Sequence changes in a minibinder designed against a TfoX N-terminal domain-containing protein from Methylobacterium

Target sequence: MRRCPRRETASRKPSVWFEVARRAAATLPGVTEHAGAAGPVFRIGRRRLAWLAEDGVSLVVGIEEDERAMLVAAEPRTFAAAKAAGGRPMVRIHLAYADPGTLARLLAQAALTLTGTGADTMRERCAVTTRDGAD

Starting binder sequence: SIAETIREAERVIRFLRQMVRNIPRDALGLYEKFRARMEREGGTPEQMREFRRALRRYYRRIYRELMRAIRELEEVRRELREMLRRQ

The predicted pose of the binder on its target:
């Protein structure tokens, strides 16, 4: 009996490298993980921060054009241009080759570009709590 | 809660500070990868000079952005600590 279910096991264990991305994203305020059509998506509020590519081994993240060019020039196996999304240039990051520190920095930079540090959200959340007298 | 939000800010500050501390290593690492690629592929001294200039501009900007973010969160943390103290 040929086992297609073995592929199911492989599907449920995406690369250990995605866990590195998950940990980096977890340090960013307001970031949540969701299931998307092609795999996990990281969001900040209603905006997509980053997502797993259809190949199951790459992360797609917003980036400035100049930064992307430099990264691709230095490490073409790791970084490639990806289709623009939401009017923003995107980079595809092969998770097996990416340095974890670089991945974390790129995620943090993308988050800062989208929403800033979350400072205003932190202030507002606590101001509402104080105003309501609950806490 | 306010206390939980303070801890969240502290986690992000610690993370960003580590990213700043890693800049020299990260910049050197990227430079060496490009240099190795150029040596393999017959790159020119001009290509090396242009990459070095781009690298310097990139990490200078990254440093400034990270430091600004850290200072902003430190101010938030101070504000939240004062808020908690008043309760």
């Amino acid at each position: 009996m040929r086992r297609c279910p073995r592929r199911e096991t492989a599907s449920r264990k995406p690369s250990v490298w995605f866990e590195v991305a998950r940990r980096a994203a977890a340090t960013l305020p307001g970031v949540t993980e969701h299931a998307g059509a092609a795999g996990p998506v990281f969001r900040i509020g209603r905006r997509r921060l980053a997502w797993l590519a259809e190949d199951g081994v790459s992360l797609v993240v917003g980036i400035e054009e100049d930064e992307r060019a430099m990264l691709v020039a230095a490490e073409p196996r790791t970084f490639a241009a990806a289709k623009a999304a939401g009017g923003r240039p995107m980079v595809r990051i092969h998770l097996a080759y990416a340095d974890p520190g670089t991945l974390a920095r790129l995620l943090a930079q993308a988050a800062l570009t989208l929403t800033g540090t979350g400072a205003d959200t932190m202030r507002e959340r606590c101001a509402v709590t104080t105003r309501d007298g609950a806490d | 809660s306010i206390a939980e939000t303070i801890r969240e800010a502290e986690r992000v500050i610690r993370f960003l500070r580590q990213m700043v501390r890693n800049i020299p290593r990260d910049a050197l690492g990227l430079y060496e990868k490009f240099r190795a690629r150029m040596e393999r592929e017959g790159g020119t001294p001009e290509q090396m000079r242009e990459f070095r200039r781009a690298l310097r501009r990139y990490y200078r900007r990254i440093y400034r952005e990270l430091m600004r973010a850290i200072r902003e969160l430190e101010e938030v943390r101070r504000e939240l600590r004062e808020m908690l103290r008043r309760q």

All structures and effects on binding described here were predicted by computation, and none was measured.

1. The first step combined A9Y, in the binder's first helix, with E79N, in its second, and predicted binding was essentially unchanged. Tyr9 lay against the target's Met122 as alanine had, whereas Asn79 gave up a salt bridge to the target's Arg123. The binder's Ile2 and Thr5 also lost contacts, while its Leu16 and Arg37 gained some. The starting design remained the incumbent.

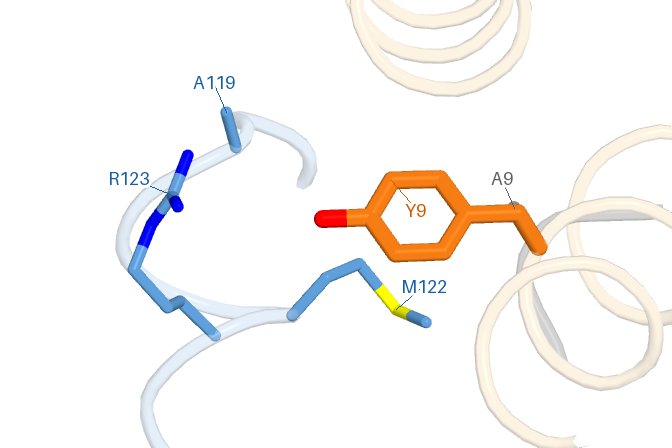
The A9Y swap near target Ala119, Met122 and Arg123, with the old binder overlaid on the new pose, the old side chain gray, the new one orange and target residues blue. Here and below, any dashes link polar atoms that lie close in one sampled model; the description keeps to bonds found in a majority of the models.

2. V12Q in the first helix and A54Q in the second together had a positive predicted effect. Val12 had rested on the target's Pro29, while Gln12 hydrogen-bonded to the backbone of target Thr117. Gln54 retained alanine's contact with target Met70. Glutamine offers both reach and a polar tip, which may have suited these sites, but neither swap was tested alone. Both were carried into the new incumbent.

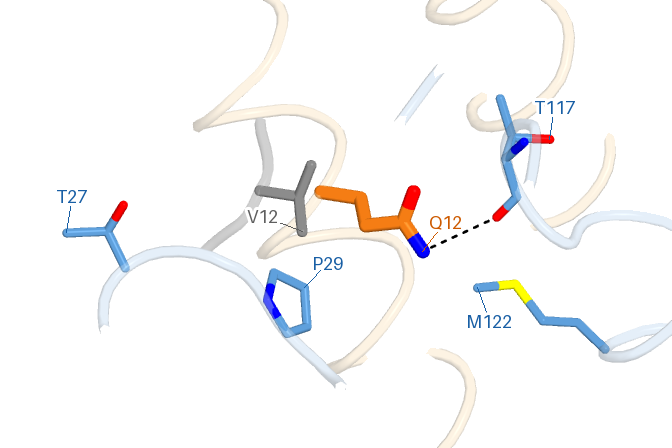
The V12Q swap with target Thr27, Pro29, Thr117 and Met122.

3. The charge reversal R49E, in the second helix, left the ranking about where it was. Neither side chain made a lasting contact with the target, which probably explains the indifference. A new hydrogen bond from the binder's Tyr58 to the target's Gln109 brought no evident benefit, and the incumbent was kept.

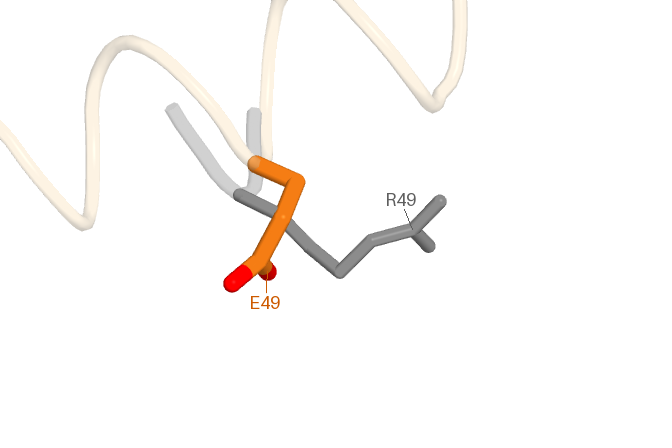
The R49E swap, with no target residue near enough to be drawn.

4. The pair F34D and A69R was disfavored by the calculation. In the first helix, Phe34 had covered the target's Ala73 and Ala74, of which aspartate reached only Ala74. In the second, Ala69 had grazed target Thr117, whereas arginine lay along Leu112 and Thr117 and hydrogen-bonded to the Leu112 backbone. Charge beside a nonpolar surface or excess bulk at binder position 69 could have been responsible. Both swaps were discarded.

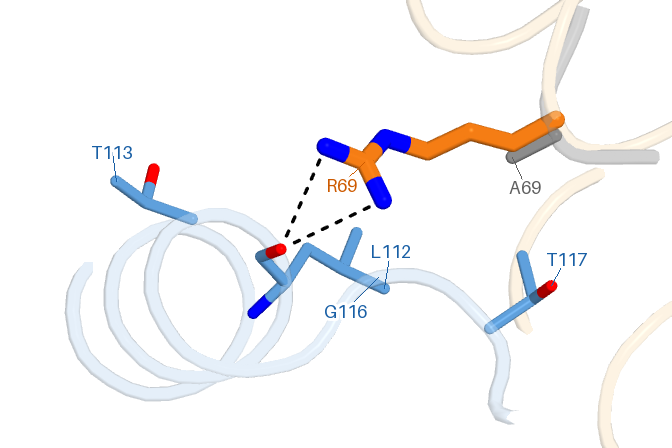
The A69R swap with target Leu112, Thr113, Gly116 and Thr117.

5. With L66V, in the second helix, the predicted effect was negligible. Leucine had only brushed the target's Leu112, and the shorter valine had no persistent partner. So marginal a contact was apparently dispensable, and the incumbent stood.

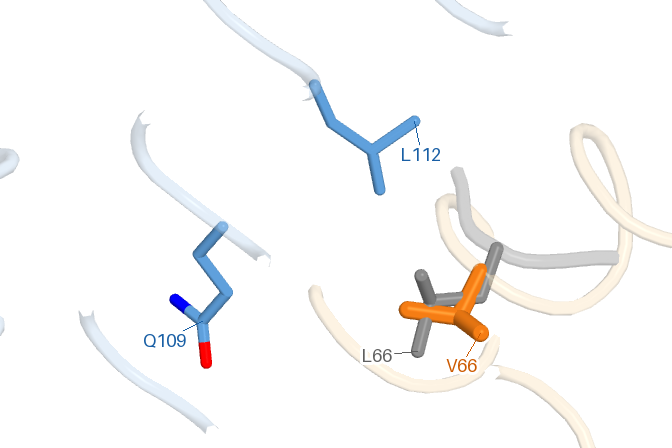
The L66V swap beside target Gln109 and Leu112.

6. L55E, also in the second helix, ranked about level with the incumbent and was not adopted. Glutamate leaned on the target's Met70 just as leucine had. Its methylene groups may have supplied the nonpolar contact while the carboxylate stayed in solvent.

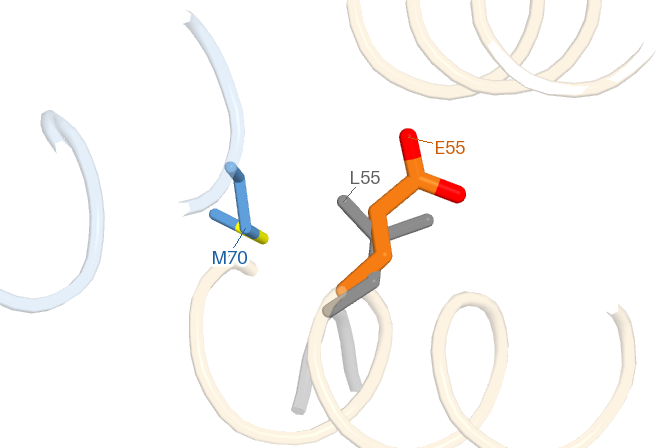
The L55E swap next to target Met70.

7. When K33V and F51A were introduced together, predicted binding was weaker. Lys33, in the first helix, had formed a salt bridge with the target's Glu75; valine touched Ala74 and Glu75 but could not pair with the charge. In the second helix, trimming Phe51 to alanine removed its contact with target Met70. The step thus sacrificed an ion pair and aromatic packing at once, leaving their shares unresolved, and the incumbent was retained.

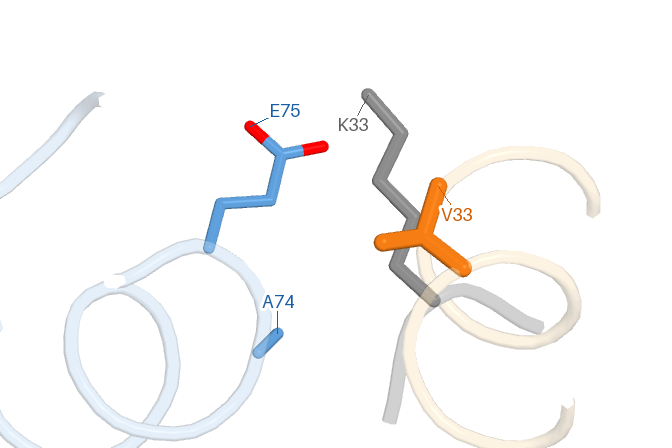
The K33V swap with target Ala74 and Glu75.

8. Two first-helix swaps, A9M and D26Y, made no appreciable difference to the prediction. Met9 took over alanine's contact with the target's Met122, although the binder's Leu73 and Val76 lost theirs with that residue. Asp26 had formed a salt bridge with target Arg105, and tyrosine packed against that arginine instead. Neither swap was kept.

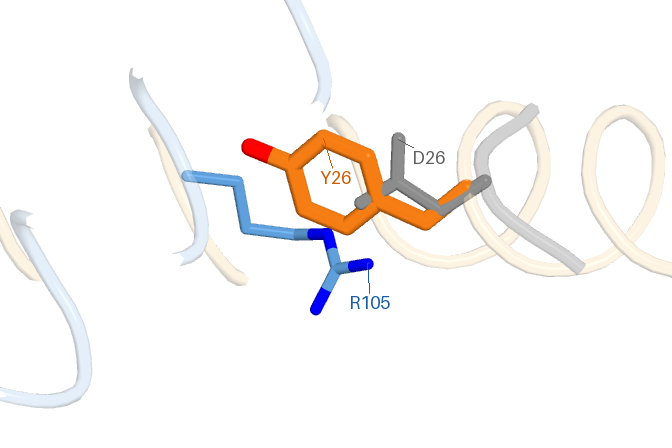
The D26Y swap beside target Arg105.

9. L16K in the first helix, paired with I62V in the second, was neither favored nor disfavored. Lys16, like leucine, made only glancing contact with the target's Leu112, and Val62, like isoleucine, only skimmed target Gln109. Lysine's long aliphatic stem and valine's branched hydrocarbon plausibly preserved enough of the original character. The incumbent did not change.

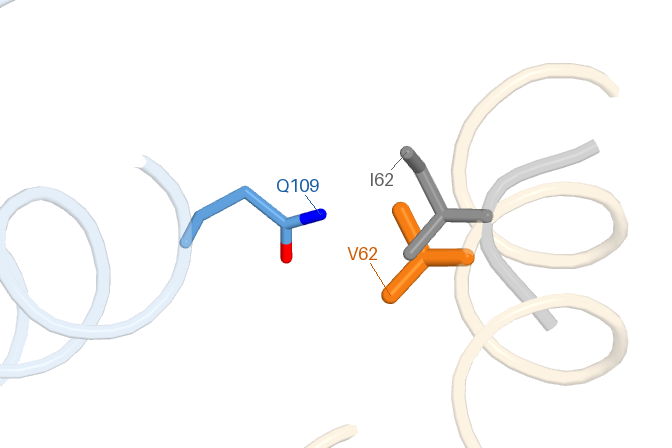
The I62V swap next to target Gln109.

10. D26Y was then made alone, and predicted binding stayed about the same. The salt bridge to the target's Arg105 again gave way to packing by the tyrosine. An aromatic ring can lie favorably against arginine, so one interaction may have compensated for the other, or neither mattered much. The incumbent kept Asp26.

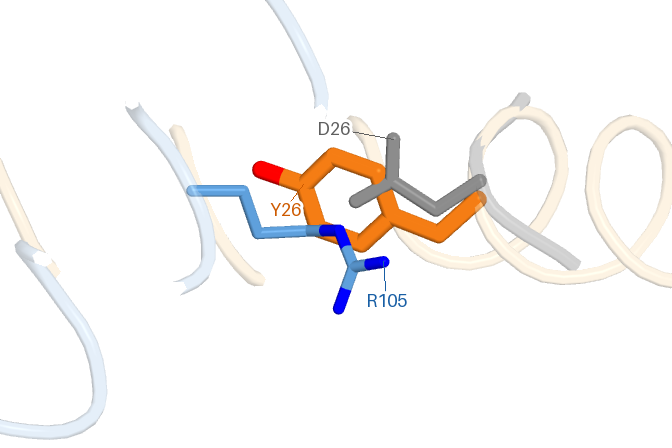
The single D26Y swap with target Arg105.

11. For L16D, the predicted effect was negative. Aspartate lost leucine's light touch on the target's Leu112, and the binder's Gln12 lost its hydrogen bond to the backbone of target Thr117. Since lysine had been tolerated here, charge as such was an unlikely cause. Aspartate is short, carries its negative charge close to the backbone and forms helices poorly, any of which could have disturbed the first helix. The swap was rejected.

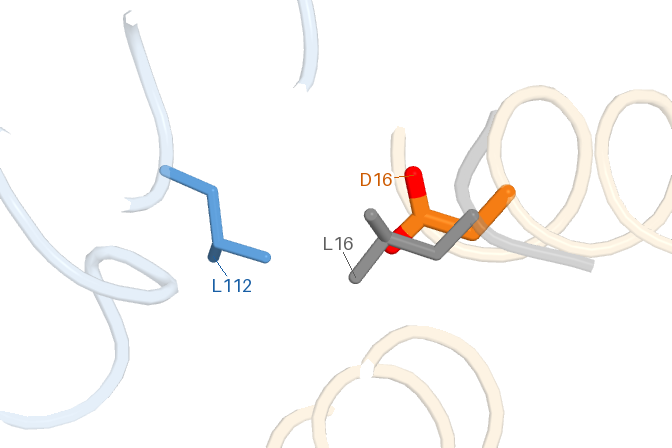
The L16D swap near target Leu112.

12. The charge reversal E79R gave stronger predicted binding. The salt bridge to the target's Arg123 disappeared, and Arg79 found no stable partner, so the local contacts did not explain the gain. Elsewhere, the binder's Leu16 settled against target Leu112, and its Met19 moved from target Ala108 to Gln109 and Leu112, suggesting a shift in how the first helix sat. The binder's Gln12 lost its hydrogen bond to the target backbone, which was evidently not essential. This design became the incumbent.

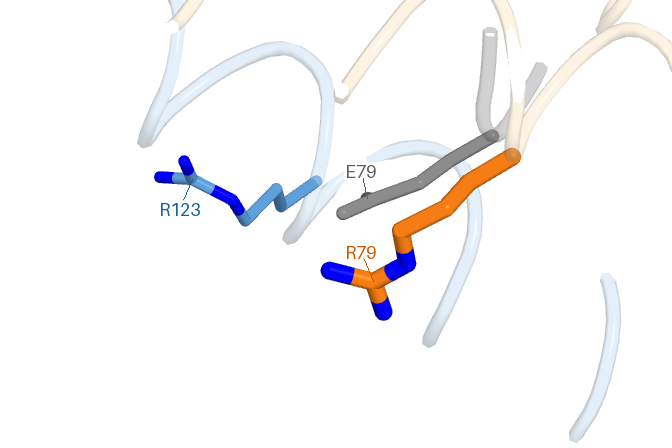
The E79R swap beside target Arg123.

13. I2L and E8Q, near the start of the first helix, produced no clear change in rank. Leu2 lost isoleucine's contact with the target's Thr129, while Gln8 forfeited a salt bridge to target Arg125 and merely grazed Met122. This end of the helix appeared to contribute little through these side chains, and the incumbent was unchanged.

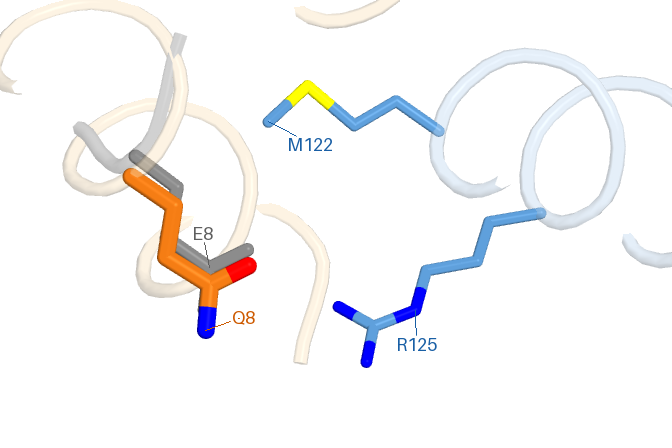
The E8Q swap with target Met122 and Arg125.

14. Y58N, in the second helix, was favored by the calculation. Tyrosine had hydrogen-bonded to the target's Glu67 and lain against Glu67 and Met70. Asparagine still touched both, but also contacted target Asp66 and hydrogen-bonded to Asp66 and the Glu67 backbone. A compact, neutral hydrogen-bond donor may have let the helix sit closer to this acidic patch. Contacts along the first helix also rearranged, with the binder's Gln12 now on target Pro29. Asn58 was carried into the new incumbent.

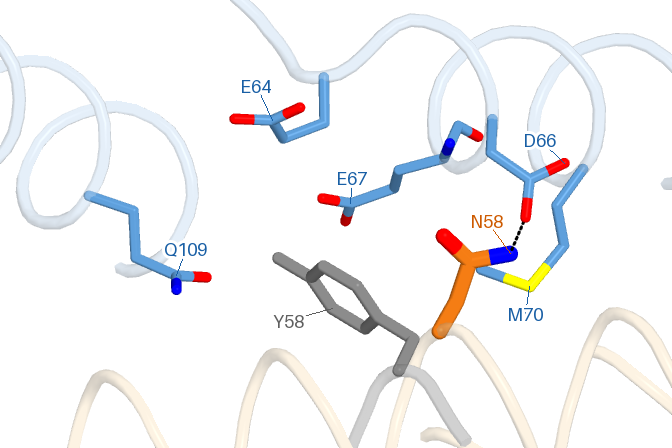
The Y58N swap among target Glu64, Asp66, Glu67, Met70 and Gln109.

15. After N58D and L66N, both in the second helix, predicted binding was far weaker. Asp58 lost asparagine's interactions with the target's Asp66 and Glu67, keeping only Met70, and the binder's Gln54 also lost a hydrogen bond to Asp66. Asn66 hydrogen-bonded to target Gln109, where leucine had packed. Replacing a donor with a negative charge beside acidic residues was the likeliest cause, although a share for L66N could not be excluded. The incumbent was retained.

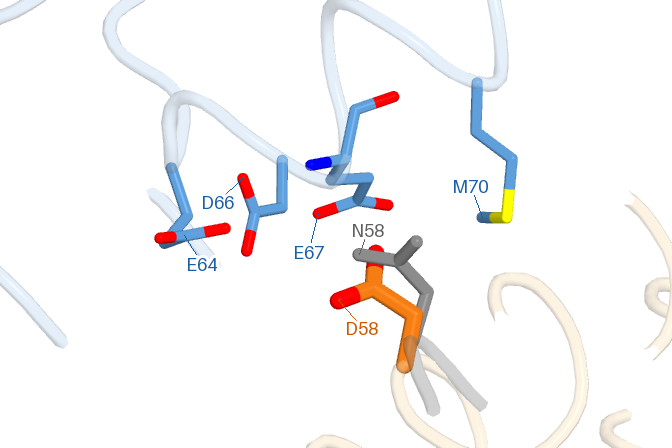
The N58D swap among target Glu64, Asp66, Glu67 and Met70.

16. The single swap I62E ranked worse. In the incumbent, Ile62 nestled against the target's Arg105 and Gln109; glutamate exchanged that packing for a hydrogen bond to Gln109 and made no salt bridge with the arginine. Together with the earlier tolerance of valine, this suggested a preference for nonpolar side chains, perhaps reinforced by the negative charge of target Glu67 nearby. Ile62 was kept.

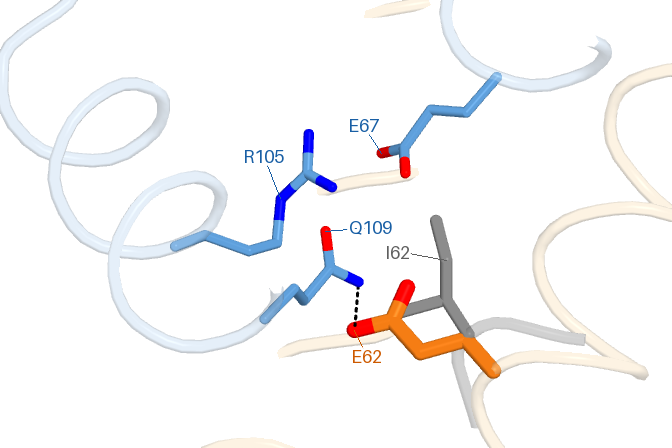
The I62E swap with target Glu67, Arg105 and Gln109.

17. The combination of I2M and L30E, in the first helix, had a negative predicted effect. Met2 preserved isoleucine's contact with the target's Cys126. Leu30, however, had fitted among target Met70, Leu71, Ala74 and Glu75, whereas glutamate only brushed the first three. The binder's Gln54 also lost its hydrogen bonds to target Asp66. A carboxylate in this largely hydrophobic site was the more plausible liability, though it was not tested alone. Both swaps were dropped.

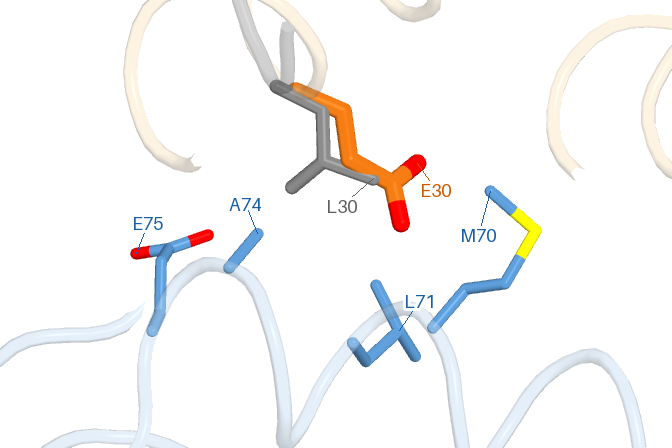
The L30E swap among target Met70, Leu71, Ala74 and Glu75.

18. E8S and K33F, again in the first helix, left predicted binding much as before. Ser8 lost the salt bridge to the target's Arg125, and Phe33 replaced the one to target Glu75 with packing against Ala74 and Glu75. Neither ion pair seemed necessary. The decline in step 7 may therefore have come from F51A, or from valine being a poorer substitute than phenylalanine. The incumbent stood.

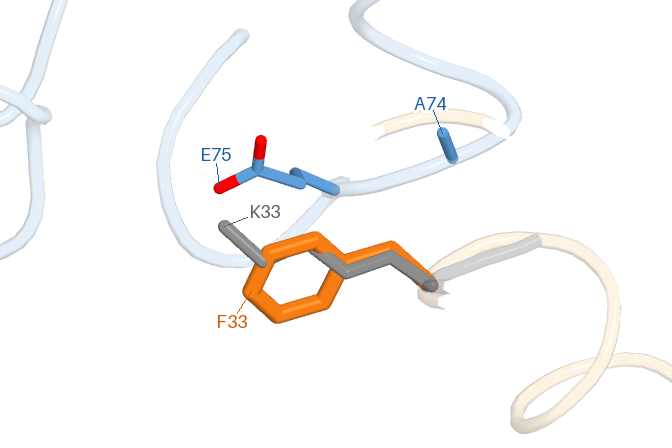
The K33F swap with target Ala74 and Glu75.

19. F34V, in the first helix, had little effect on the ranking and was not adopted. Valine kept the contact with the target's Ala74 but not Ala73, and the binder's Phe51 also drew away from Ala74. Aspartate had shown the same reduced reach in step 4, so that decline more likely reflected aspartate's own chemistry or A69R than the missing ring.

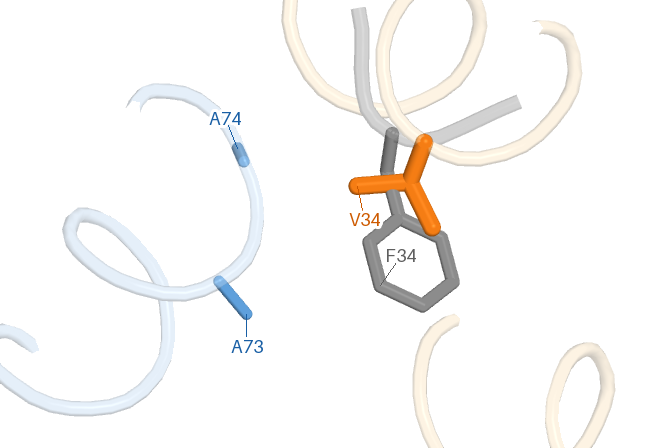
The F34V swap beside target Ala73 and Ala74.

The best design overall was the incumbent from step 14, carrying V12Q, A54Q, Y58N and E79R. It ranked far better than the starting design, and its interface was predicted with confidence.

Final binder sequence: SIAETIREAERQIRFLRQMVRNIPRDALGLYEKFRARMEREGGTPEQMREFRRQLRRNYRRIYRELMRAIRELEEVRRRLREMLRRQ

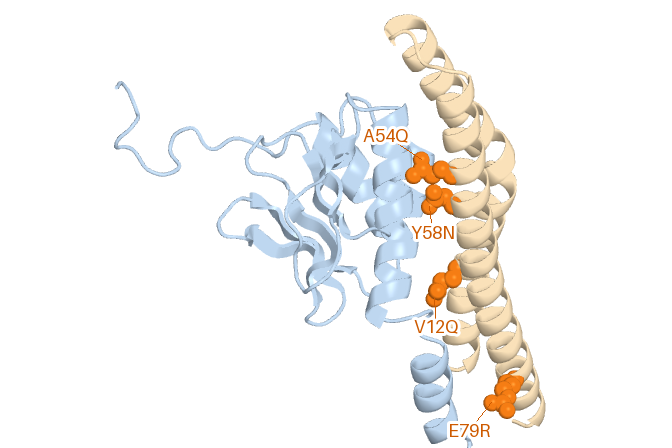
The final complex, with the target pale blue, the binder pale orange and side chains that differ from the start shown as orange spheres.

Taken together, the predictions favored a binder that covered the target's Met70 to Ala74 patch with nonpolar side chains and met the adjoining acidic residues with hydrogen-bond donors. The binder's Leu30 and Phe51 appeared central to that cover, though each was changed only alongside another swap, while valine sufficed at position 34 and glutamate at 55. Neutral amides at binder positions 54 and 58 hydrogen-bonded to target Asp66, flanked by salt bridges from the binder's Arg57 and Arg61 to target Asp66 and Glu67. Position 62 suited a branched hydrophobic residue facing target Arg105 and Gln109. Farther along, the binder's Leu73, Val76 and Leu80 lined the target surface around Met122 and Cys126, but were never varied.

Salt bridges from binder positions 8, 26 and 33 appeared dispensable, and arginine outranked glutamate at 79 despite lying near the target's Arg123, for reasons the contacts left unclear. The calculation disfavored aspartate at binder position 16 and glutamate at 62. Paired swaps also argued against acidic residues at 30 and especially 58, and more tentatively against aspartate at 34, arginine at 69, and the combination of valine at 33 with alanine at 51.